Client: The target is a Sphingomonadaceae protein containing a DeoR-like transcriptional repressor C-terminal sensor domain.

Its sequence: MNIGTTTEAVAANFVHHRNLMVVSNNLNVVDTLSDHQAMELVCVGGKVRTGDRAVVGALAMRFIENFRVDYALIGISAIDIDGSLLDFAIDEVEVSQTIIRNARKVILVADSSKVGRSAPVRVCGMDVIDFFVTDRIDDPNLRSTCERHGVSLIETSITC

The starting 64-residue minibinder: SDEEIRQALFRLLKRRVSAGGAVVIRADDEDDGGGDEDIGRVMLEAMAELIEALEEEEAEEENN

Predicted complex (target, then binder):
């Protein structure tokens, strides 16, 4: 098998726009993806949250500020019907807010069960979301809010 | 379903970052206690699927 020759051809083209960089503060993401070779994987440096598998805090936020990323993939614990995105842990919210500020586009991923749930810390509004991947949006006020802010809605469940 | 969300996310990512780029994954929602909230897993699996597709393209590349 002539893998070395193929790899060398790819290396000669590495200035091509095919290089993917993945940055994460989540140790599960880093661990799972570390076995792959088709991207550059960057683990955010900083303090590991006690009893958790996430890197948070001021060092993590400063680390993230060194990157101007094209896309941020963001999950959330709760979506208020006014479009506010909510979560529980202040230190994780601060990391999310830093990520959002340093991304050119933001992809929100959340299923419909998050709508109407309660959480005490506001991450952001739909005005900073570019793509919202979800199964369905049942609440017409939420749908109108997303549309008003130009959110690209990607709903997987059309029958609902 | 989580499977459909994963597939939609995979397609979005493949369309947007196949030519290269930088992606940050913020996937820490497992501890909210919801039981059915595996969105972090969905994002990780979609990203893994994207990376596997790129590896497959590199193995086949040179289009001949």
């Amino acid at each position: 098998m002539n893998i070395g020759t193929t790899t060398e051809a790819v290396a000669a083209n590495f200035v091509h726009h095919r290089n993917l960089m993945v940055v994460s503060n989540n140790l599960n993401v880093v661990d799972t993806l570390s076995d792959h070779q088709a991207m550059e994987l960057v683990c955010v440096g900083g303090k590991v949250r006690t009893g958790d598998r996430a890197v948070v805090g001021a060092l993590a936020m400063r680390f993230i500020e060194n990157f101007r990323v094209d896309y941020a993939l963001i999950g959330i614990s709760a979506i208020d019907i006014d479009g506010s995105l909510l979560d529980f842990a202040i230190d994780e919210v601060e990391v999310s807010q830093t990520i959002i500020r340093n991304a050119r586009k933001v992809i929100l991923v959340a299923d419909s069960s998050k709508v109407g749930r309660s959480a005490p810390v506001r991450v952001c509004g739909m005005d900073v979301i570019d793509f919202f991947v979800t199964d369905r949006i049942d609440d017409p006020n939420l749908r109108s809010t997303c549309e008003r802010h130009g959110v690209s809605l990607i709903e997987t469940s059309i029958t609902c | 379903s989580d499977e459909e969300i994963r597939q939609a996310l995979f397609r979005l990512l493949k369309r947007r970052v196949s030519a290269g780029g930088a992606v940050v994954i913020r996937a820490d929602d497992e501890d909210d206690g919801g039981g059915d909230e595996d969105i972090g897993r969905v994002m990780l699996e979609a990203m893994a699927e994207l990376i596997e597709a790129l590896e497959e393209e590199e193995a086949e590349e040179e289009n001949n």

What is the site like?

Consultant: It is a largely hydrophobic stretch of strands with flanking helices and loops. The binder's strand pairs between the target strands carrying Met21 and Tyr71, and its two helices lie alongside. All structures and binding outcomes here come from a computational model, not from measurement.

Client: Each design alters the incumbent, the best binder so far. Does changing glycine 20 to leucine, aspartate 32 to tyrosine and leucine 44 to tryptophan strengthen binding?

Consultant: No, predicted binding is far weaker, with no reliable pose. Binder Leu44 rests against target Val29, Thr32 and Leu33, where tryptophan may not fit, and tyrosine cannot keep Asp32's salt bridge to target Arg117.

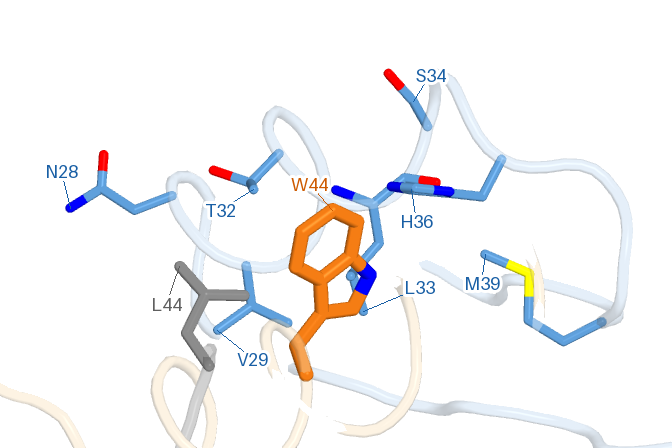
Leucine 44 (gray) to tryptophan (orange), overlaid on the earlier pose, with target Val29, Thr32 and Leu33 in blue. In every panel, a dashed line is a polar contact in that particular model; the text follows the consensus of the predictions, so the two can differ.

Client: Characterise the effect of leucine 13 to threonine with glutamate 62 to histidine.

Consultant: Very unfavourable: the model cannot place the binder confidently. Binder Leu13 touches target Leu73 while binder Glu62 has no lasting partner, so lost hydrophobic packing is the likelier cause.

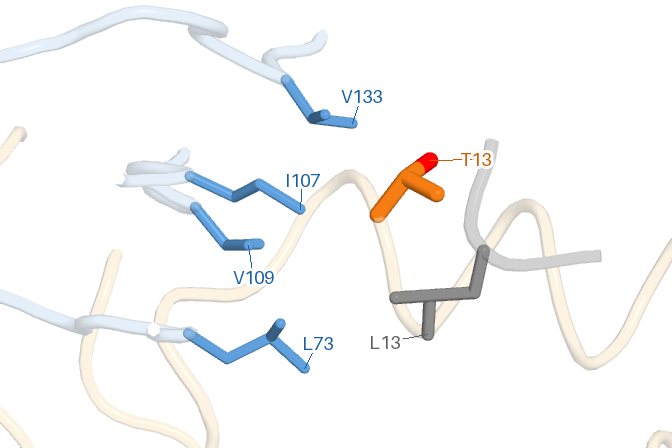
Leucine 13 to threonine, overlaid on the earlier pose, near target Leu73 and Val109.

Client: Should I avoid arginine 26 to phenylalanine, glutamate 30 to histidine and isoleucine 51 to valine?

Consultant: No, together they boost predicted binding, making this the incumbent. Binder Arg26 forms a salt bridge with target Glu92; phenylalanine instead meets target Asn26, Val29 and Leu73, as the strand's pairing slips by one residue. That greasier setting plausibly suits it. His30 only grazes target Asp52, and Val51 keeps target His36 and Met39 but loses Leu33.

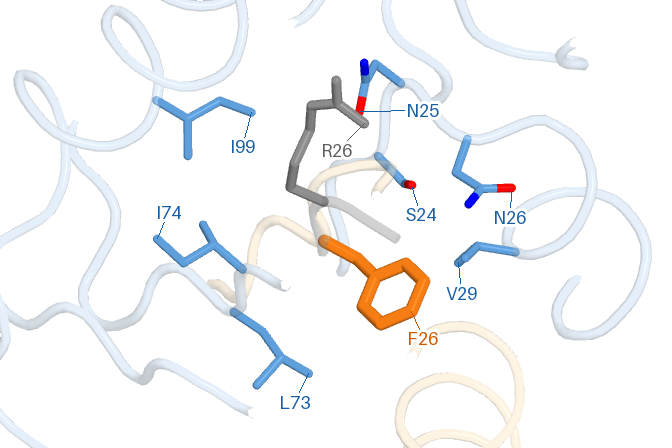
Arginine 26 to phenylalanine, near target Asn26, Val29 and Leu73.

Client: Does aspartate 2 to glutamate with methionine 43 to leucine give a stronger binder?

Consultant: No, a weaker one is predicted. Binder Met43 spans target Leu73, Ile74, Gly75 and Val109; branched leucine reaches only Val109. That may outweigh Glu2 escaping the like charge of target Asp111.

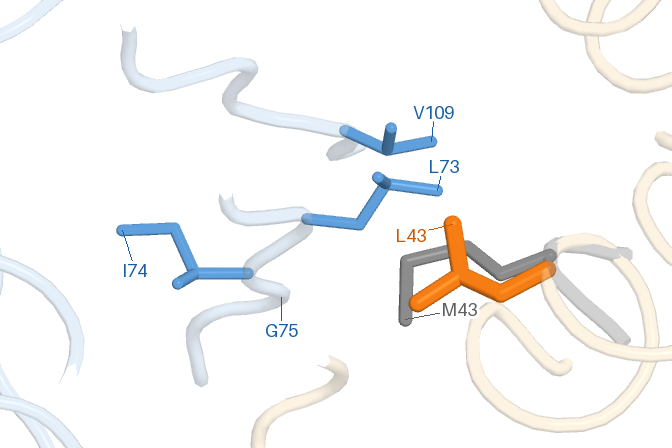
Methionine 43 to leucine, near target Leu73, Ile74 and Val109.

Client: What is the effect of valine 24 to leucine with leucine 50 to glycine?

Consultant: Modelled binding suffers badly, and the pose is uncertain. Binder Val24 pairs with the backbone of target Met21 and Val23. Leucine favours strands less than valine, and glycine may loosen the second helix.

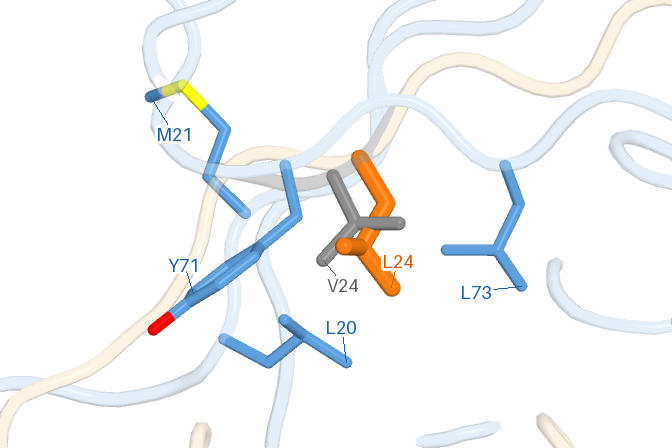
Valine 24 to leucine, near target Met21 and Tyr71.

Client: Should aspartate 29 to glutamate, leucine 50 to glutamate and glutamate 52 to lysine be avoided?

Consultant: As a set, yes: predicted binding plunges, without a dependable pose. Binder position 50 brings a charge near target Leu20, possibly a mismatch, and Lys52 may disturb contact with target His36.

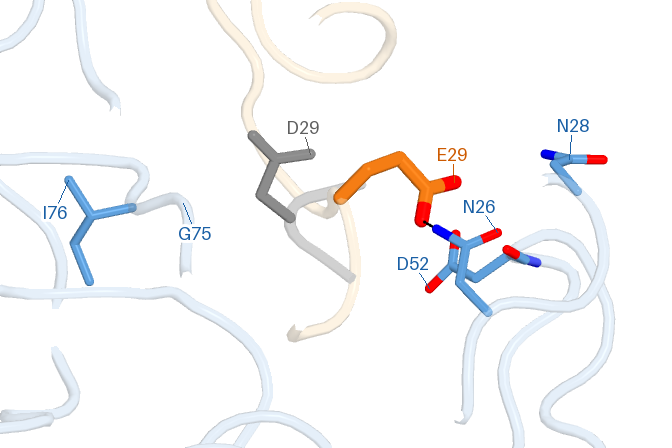
Aspartate 29 to glutamate, near target Gly75 and Ile76.

Client: Is the design with alanine 8 to tryptophan and isoleucine 25 to valine stronger?

Consultant: No, far weaker in the model. Trp8 gains packing with target Ile107 and Phe131, but the pose shifts and the first helix's tip leaves target Asp111 and Thr156. The smaller Val25 also loses target Val23.

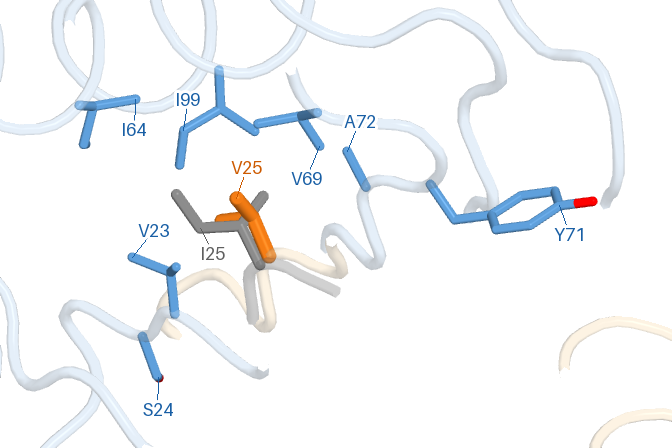
Isoleucine 25 to valine, near target Val23, Val69 and Ile99.

Client: Characterise leucine 12 to alanine with glutamate 61 to arginine.

Consultant: Strongly unfavourable by prediction, with no trustworthy placement. Binder Leu12 nestles among target Ile107, Phe131 and Ile154, a hydrophobic patch alanine is probably too short to cover. Glu61 merely brushes target His16.

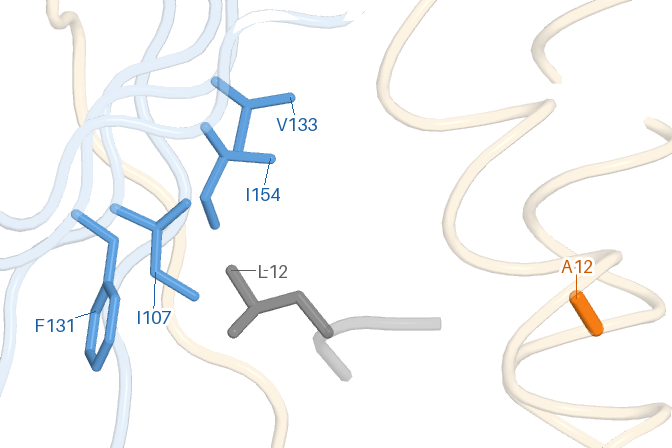
Leucine 12 to alanine, overlaid on the earlier pose, near target Ile107, Phe131 and Ile154.

Client: Should I avoid valine 23 to glutamate with glutamate 58 to lysine?

Consultant: Not necessarily; the prediction is neutral, so the incumbent stays. Binder Glu23 keeps the backbone hydrogen bonds to target Asp70 and Tyr71, perhaps why Asp70's like charge is tolerated. Lys58 loses target Ala38.

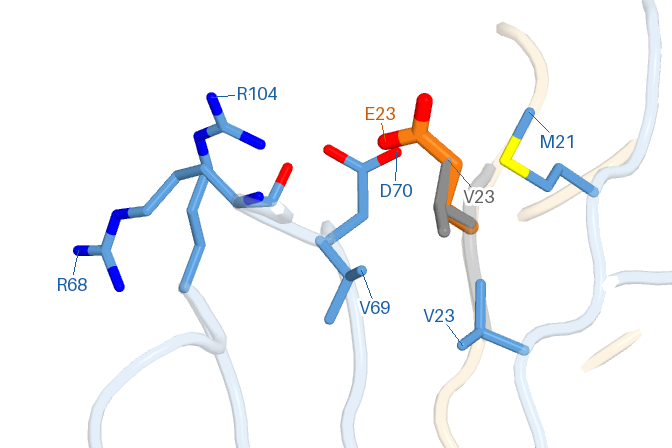
Valine 23 to glutamate, near target Met21, Val69 and Asp70.

Client: Does leucine 9 to methionine with glutamate 55 to histidine bind more strongly?

Consultant: No, expect much weaker binding; no convincing pose emerges. Binder Leu9 sits against target Leu73 and Val109, and Glu55 hydrogen-bonds to target His36 and the Gln37 backbone. Disturbing either could be responsible.

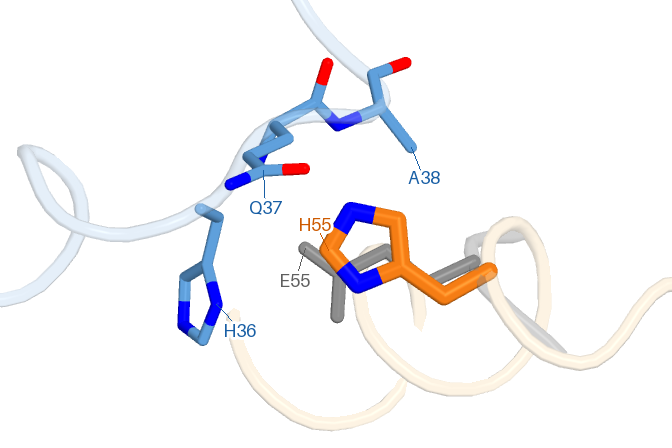
Glutamate 55 to histidine, near target His36, Gln37 and Ala38.

Client: How do alanine 22 to valine and aspartate 32 to tryptophan affect binding?

Consultant: Computed binding is about the same, and neither is kept. Binder Val22 loses backbone pairing with target Met21, and Trp32 finds no steady partner. The contacts don't explain why this costs so little.

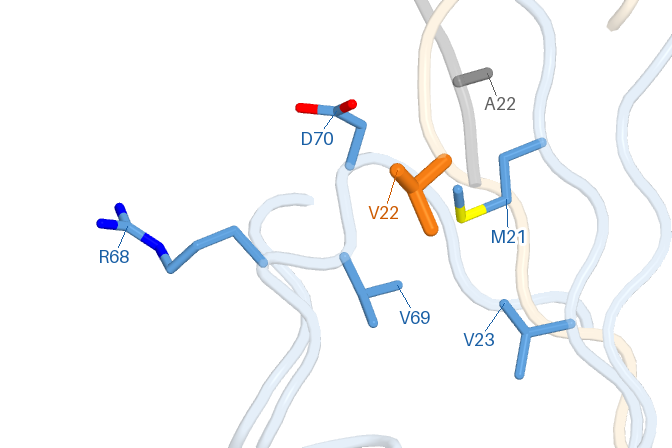
Alanine 22 to valine, with the old binder overlaid on the new pose, near target Met21 and Asp70.

Client: Should valine 23 to threonine with phenylalanine 26 to leucine be avoided?

Consultant: No, predicted binding improves, and this becomes the incumbent. Both keep their backbone bonds, and Leu26 still touches target Val29 and Leu73. Threonine, branched like valine but polar, may suit neighbouring target Asp70. Binder Asp32 also regains its salt bridge to target Arg117. Neither change can be credited alone.

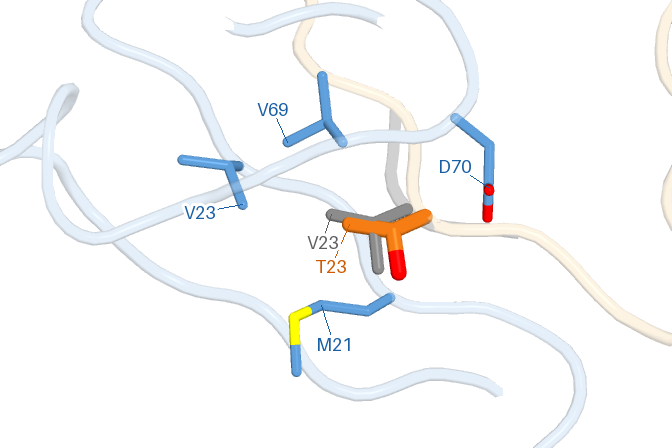
Valine 23 to threonine, near target Met21, Val69 and Asp70.

Client: Is leucine 50 to tyrosine with glutamate 58 to tyrosine stronger?

Consultant: No, it is modelled as weaker. Binder Tyr50 only skims target Leu20, where leucine packs, suggesting the ring fits poorly. Tyr58 trades target His16 and Ala38 for Phe14 and Arg18.

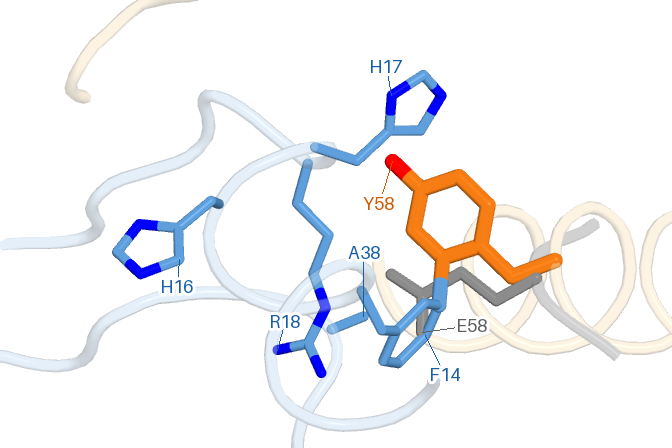
Glutamate 58 to tyrosine, near target Phe14, His16 and Arg18.

Client: Characterise leucine 26 to alanine with glutamate 52 to lysine.

Consultant: Unfavourable: predicted binding suffers. Binder Ala26 keeps its backbone bonds but no longer reaches target Val29 or Leu73, while Lys52 lets go of target His36. Either loss could matter.

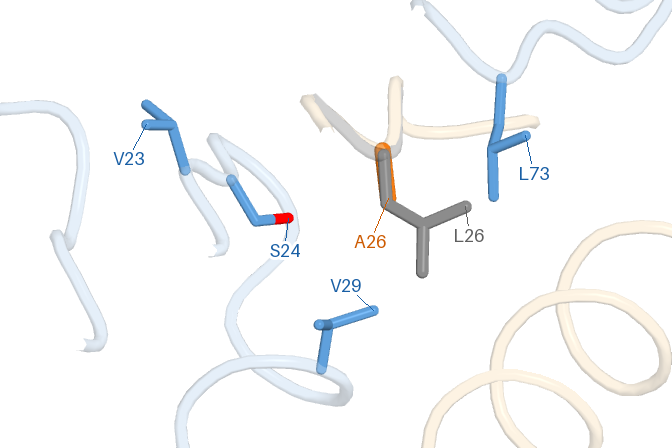
Leucine 26 to alanine, near target Val29 and Leu73.

Client: Should I avoid arginine 16 to leucine with glycine 21 to proline?

Consultant: No, they raise computed binding and join the incumbent. Binder Leu16 meets target Tyr71 and Phe131 as arginine does, but without a charge, which may suit that aromatic patch. Pro21 settles against target Asn19 and may stiffen the loop.

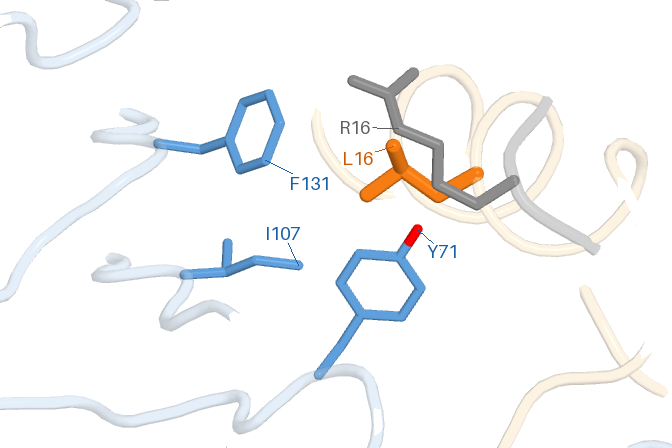
Arginine 16 to leucine, near target Tyr71 and Phe131.

Client: Does leucine 16 to proline with glutamate 58 to glutamine strengthen binding?

Consultant: No, predicted binding is far weaker and the placement unclear. Proline probably disrupts the binder's first helix beside target Tyr71 and Phe131, though altering Glu58, which touches target His16, may contribute.

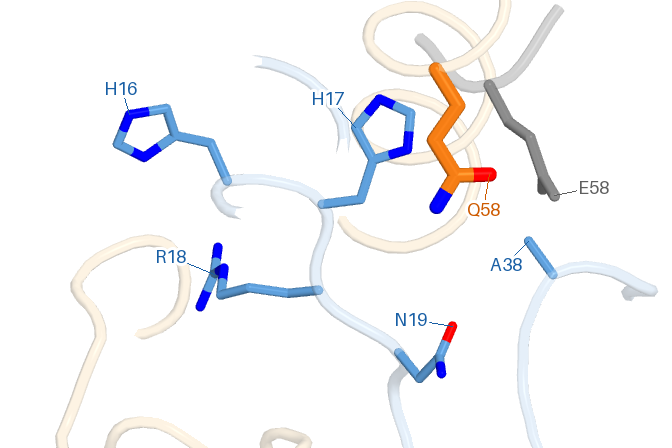
Glutamate 58 to glutamine, near target His16 and Arg18.

Client: What is the effect of aspartate 28 to leucine, methionine 43 to tryptophan and glutamate 55 to tyrosine?

Consultant: Modelled binding suffers greatly. Leu28 loses the hydrogen bond to target Asn26, Tyr55 loses those to target His36 and Gln37, and Trp43 retains only target Ile74. Bulk apparently cannot replace these fitted contacts.

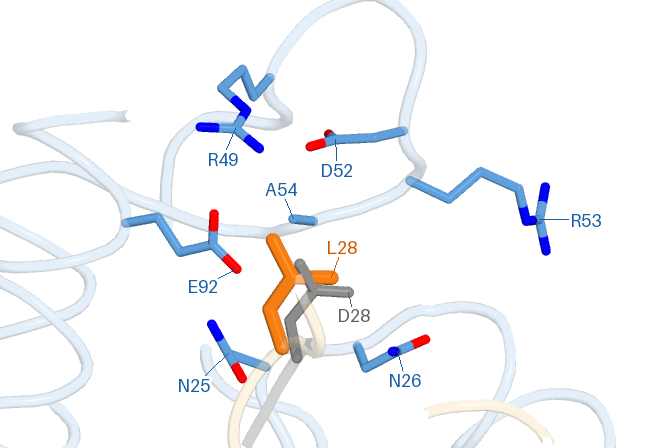
Aspartate 28 to leucine, near target Asn26, Ala54 and Glu92.

Client: Which design is best overall?

Consultant: The incumbent carrying Leu16, Pro21, Thr23, Leu26, His30 and Val51. It is predicted to bind far better than the start, with a confidently modelled interface.

Its sequence: SDEEIRQALFRLLKRLVSAGPATVILADDHDDGGGDEDIGRVMLEAMAELVEALEEEEAEEENN

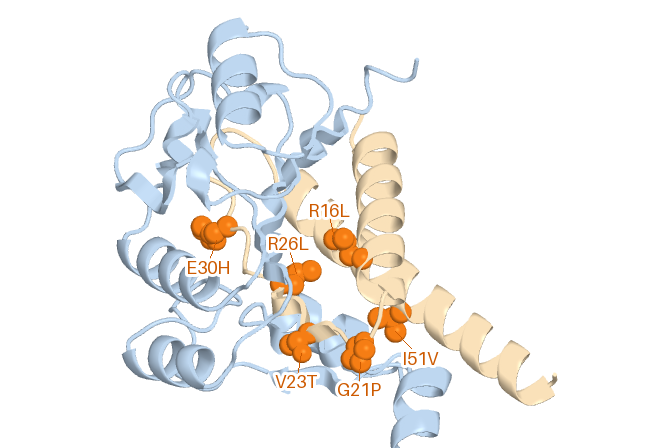
The final complex, with the target pale blue, the binder pale orange and changed side chains as orange spheres.

Client: What does this target want from a binder?

Consultant: The predictions favour a strand at binder positions 22 to 26, backbone-paired on both sides. Position 23 tolerates polar residues, while Val24, Ile25 and Leu26 supply hydrophobic packing, with Ile25 facing target Val23, Val69 and Ile99. Proline fits just before the strand.

On the binder's first helix, they favour leucines at 9, 12 and 16 over the target's hydrophobic strands. On the second, they favour flexible Met43 across target Leu73 and Val109, Leu44 against target Val29, and Glu55 hydrogen-bonding to target His36. Binder Asp28 adds a polar link to target Asn26.

Since changes come in groups, the warnings are inferences: avoid shrinking binder positions 12, 13, 25 or 26, putting tryptophan at 8, 43 or 44, placing proline or glycine within the helices, and giving up the hydrogen bonds at 28 and 55.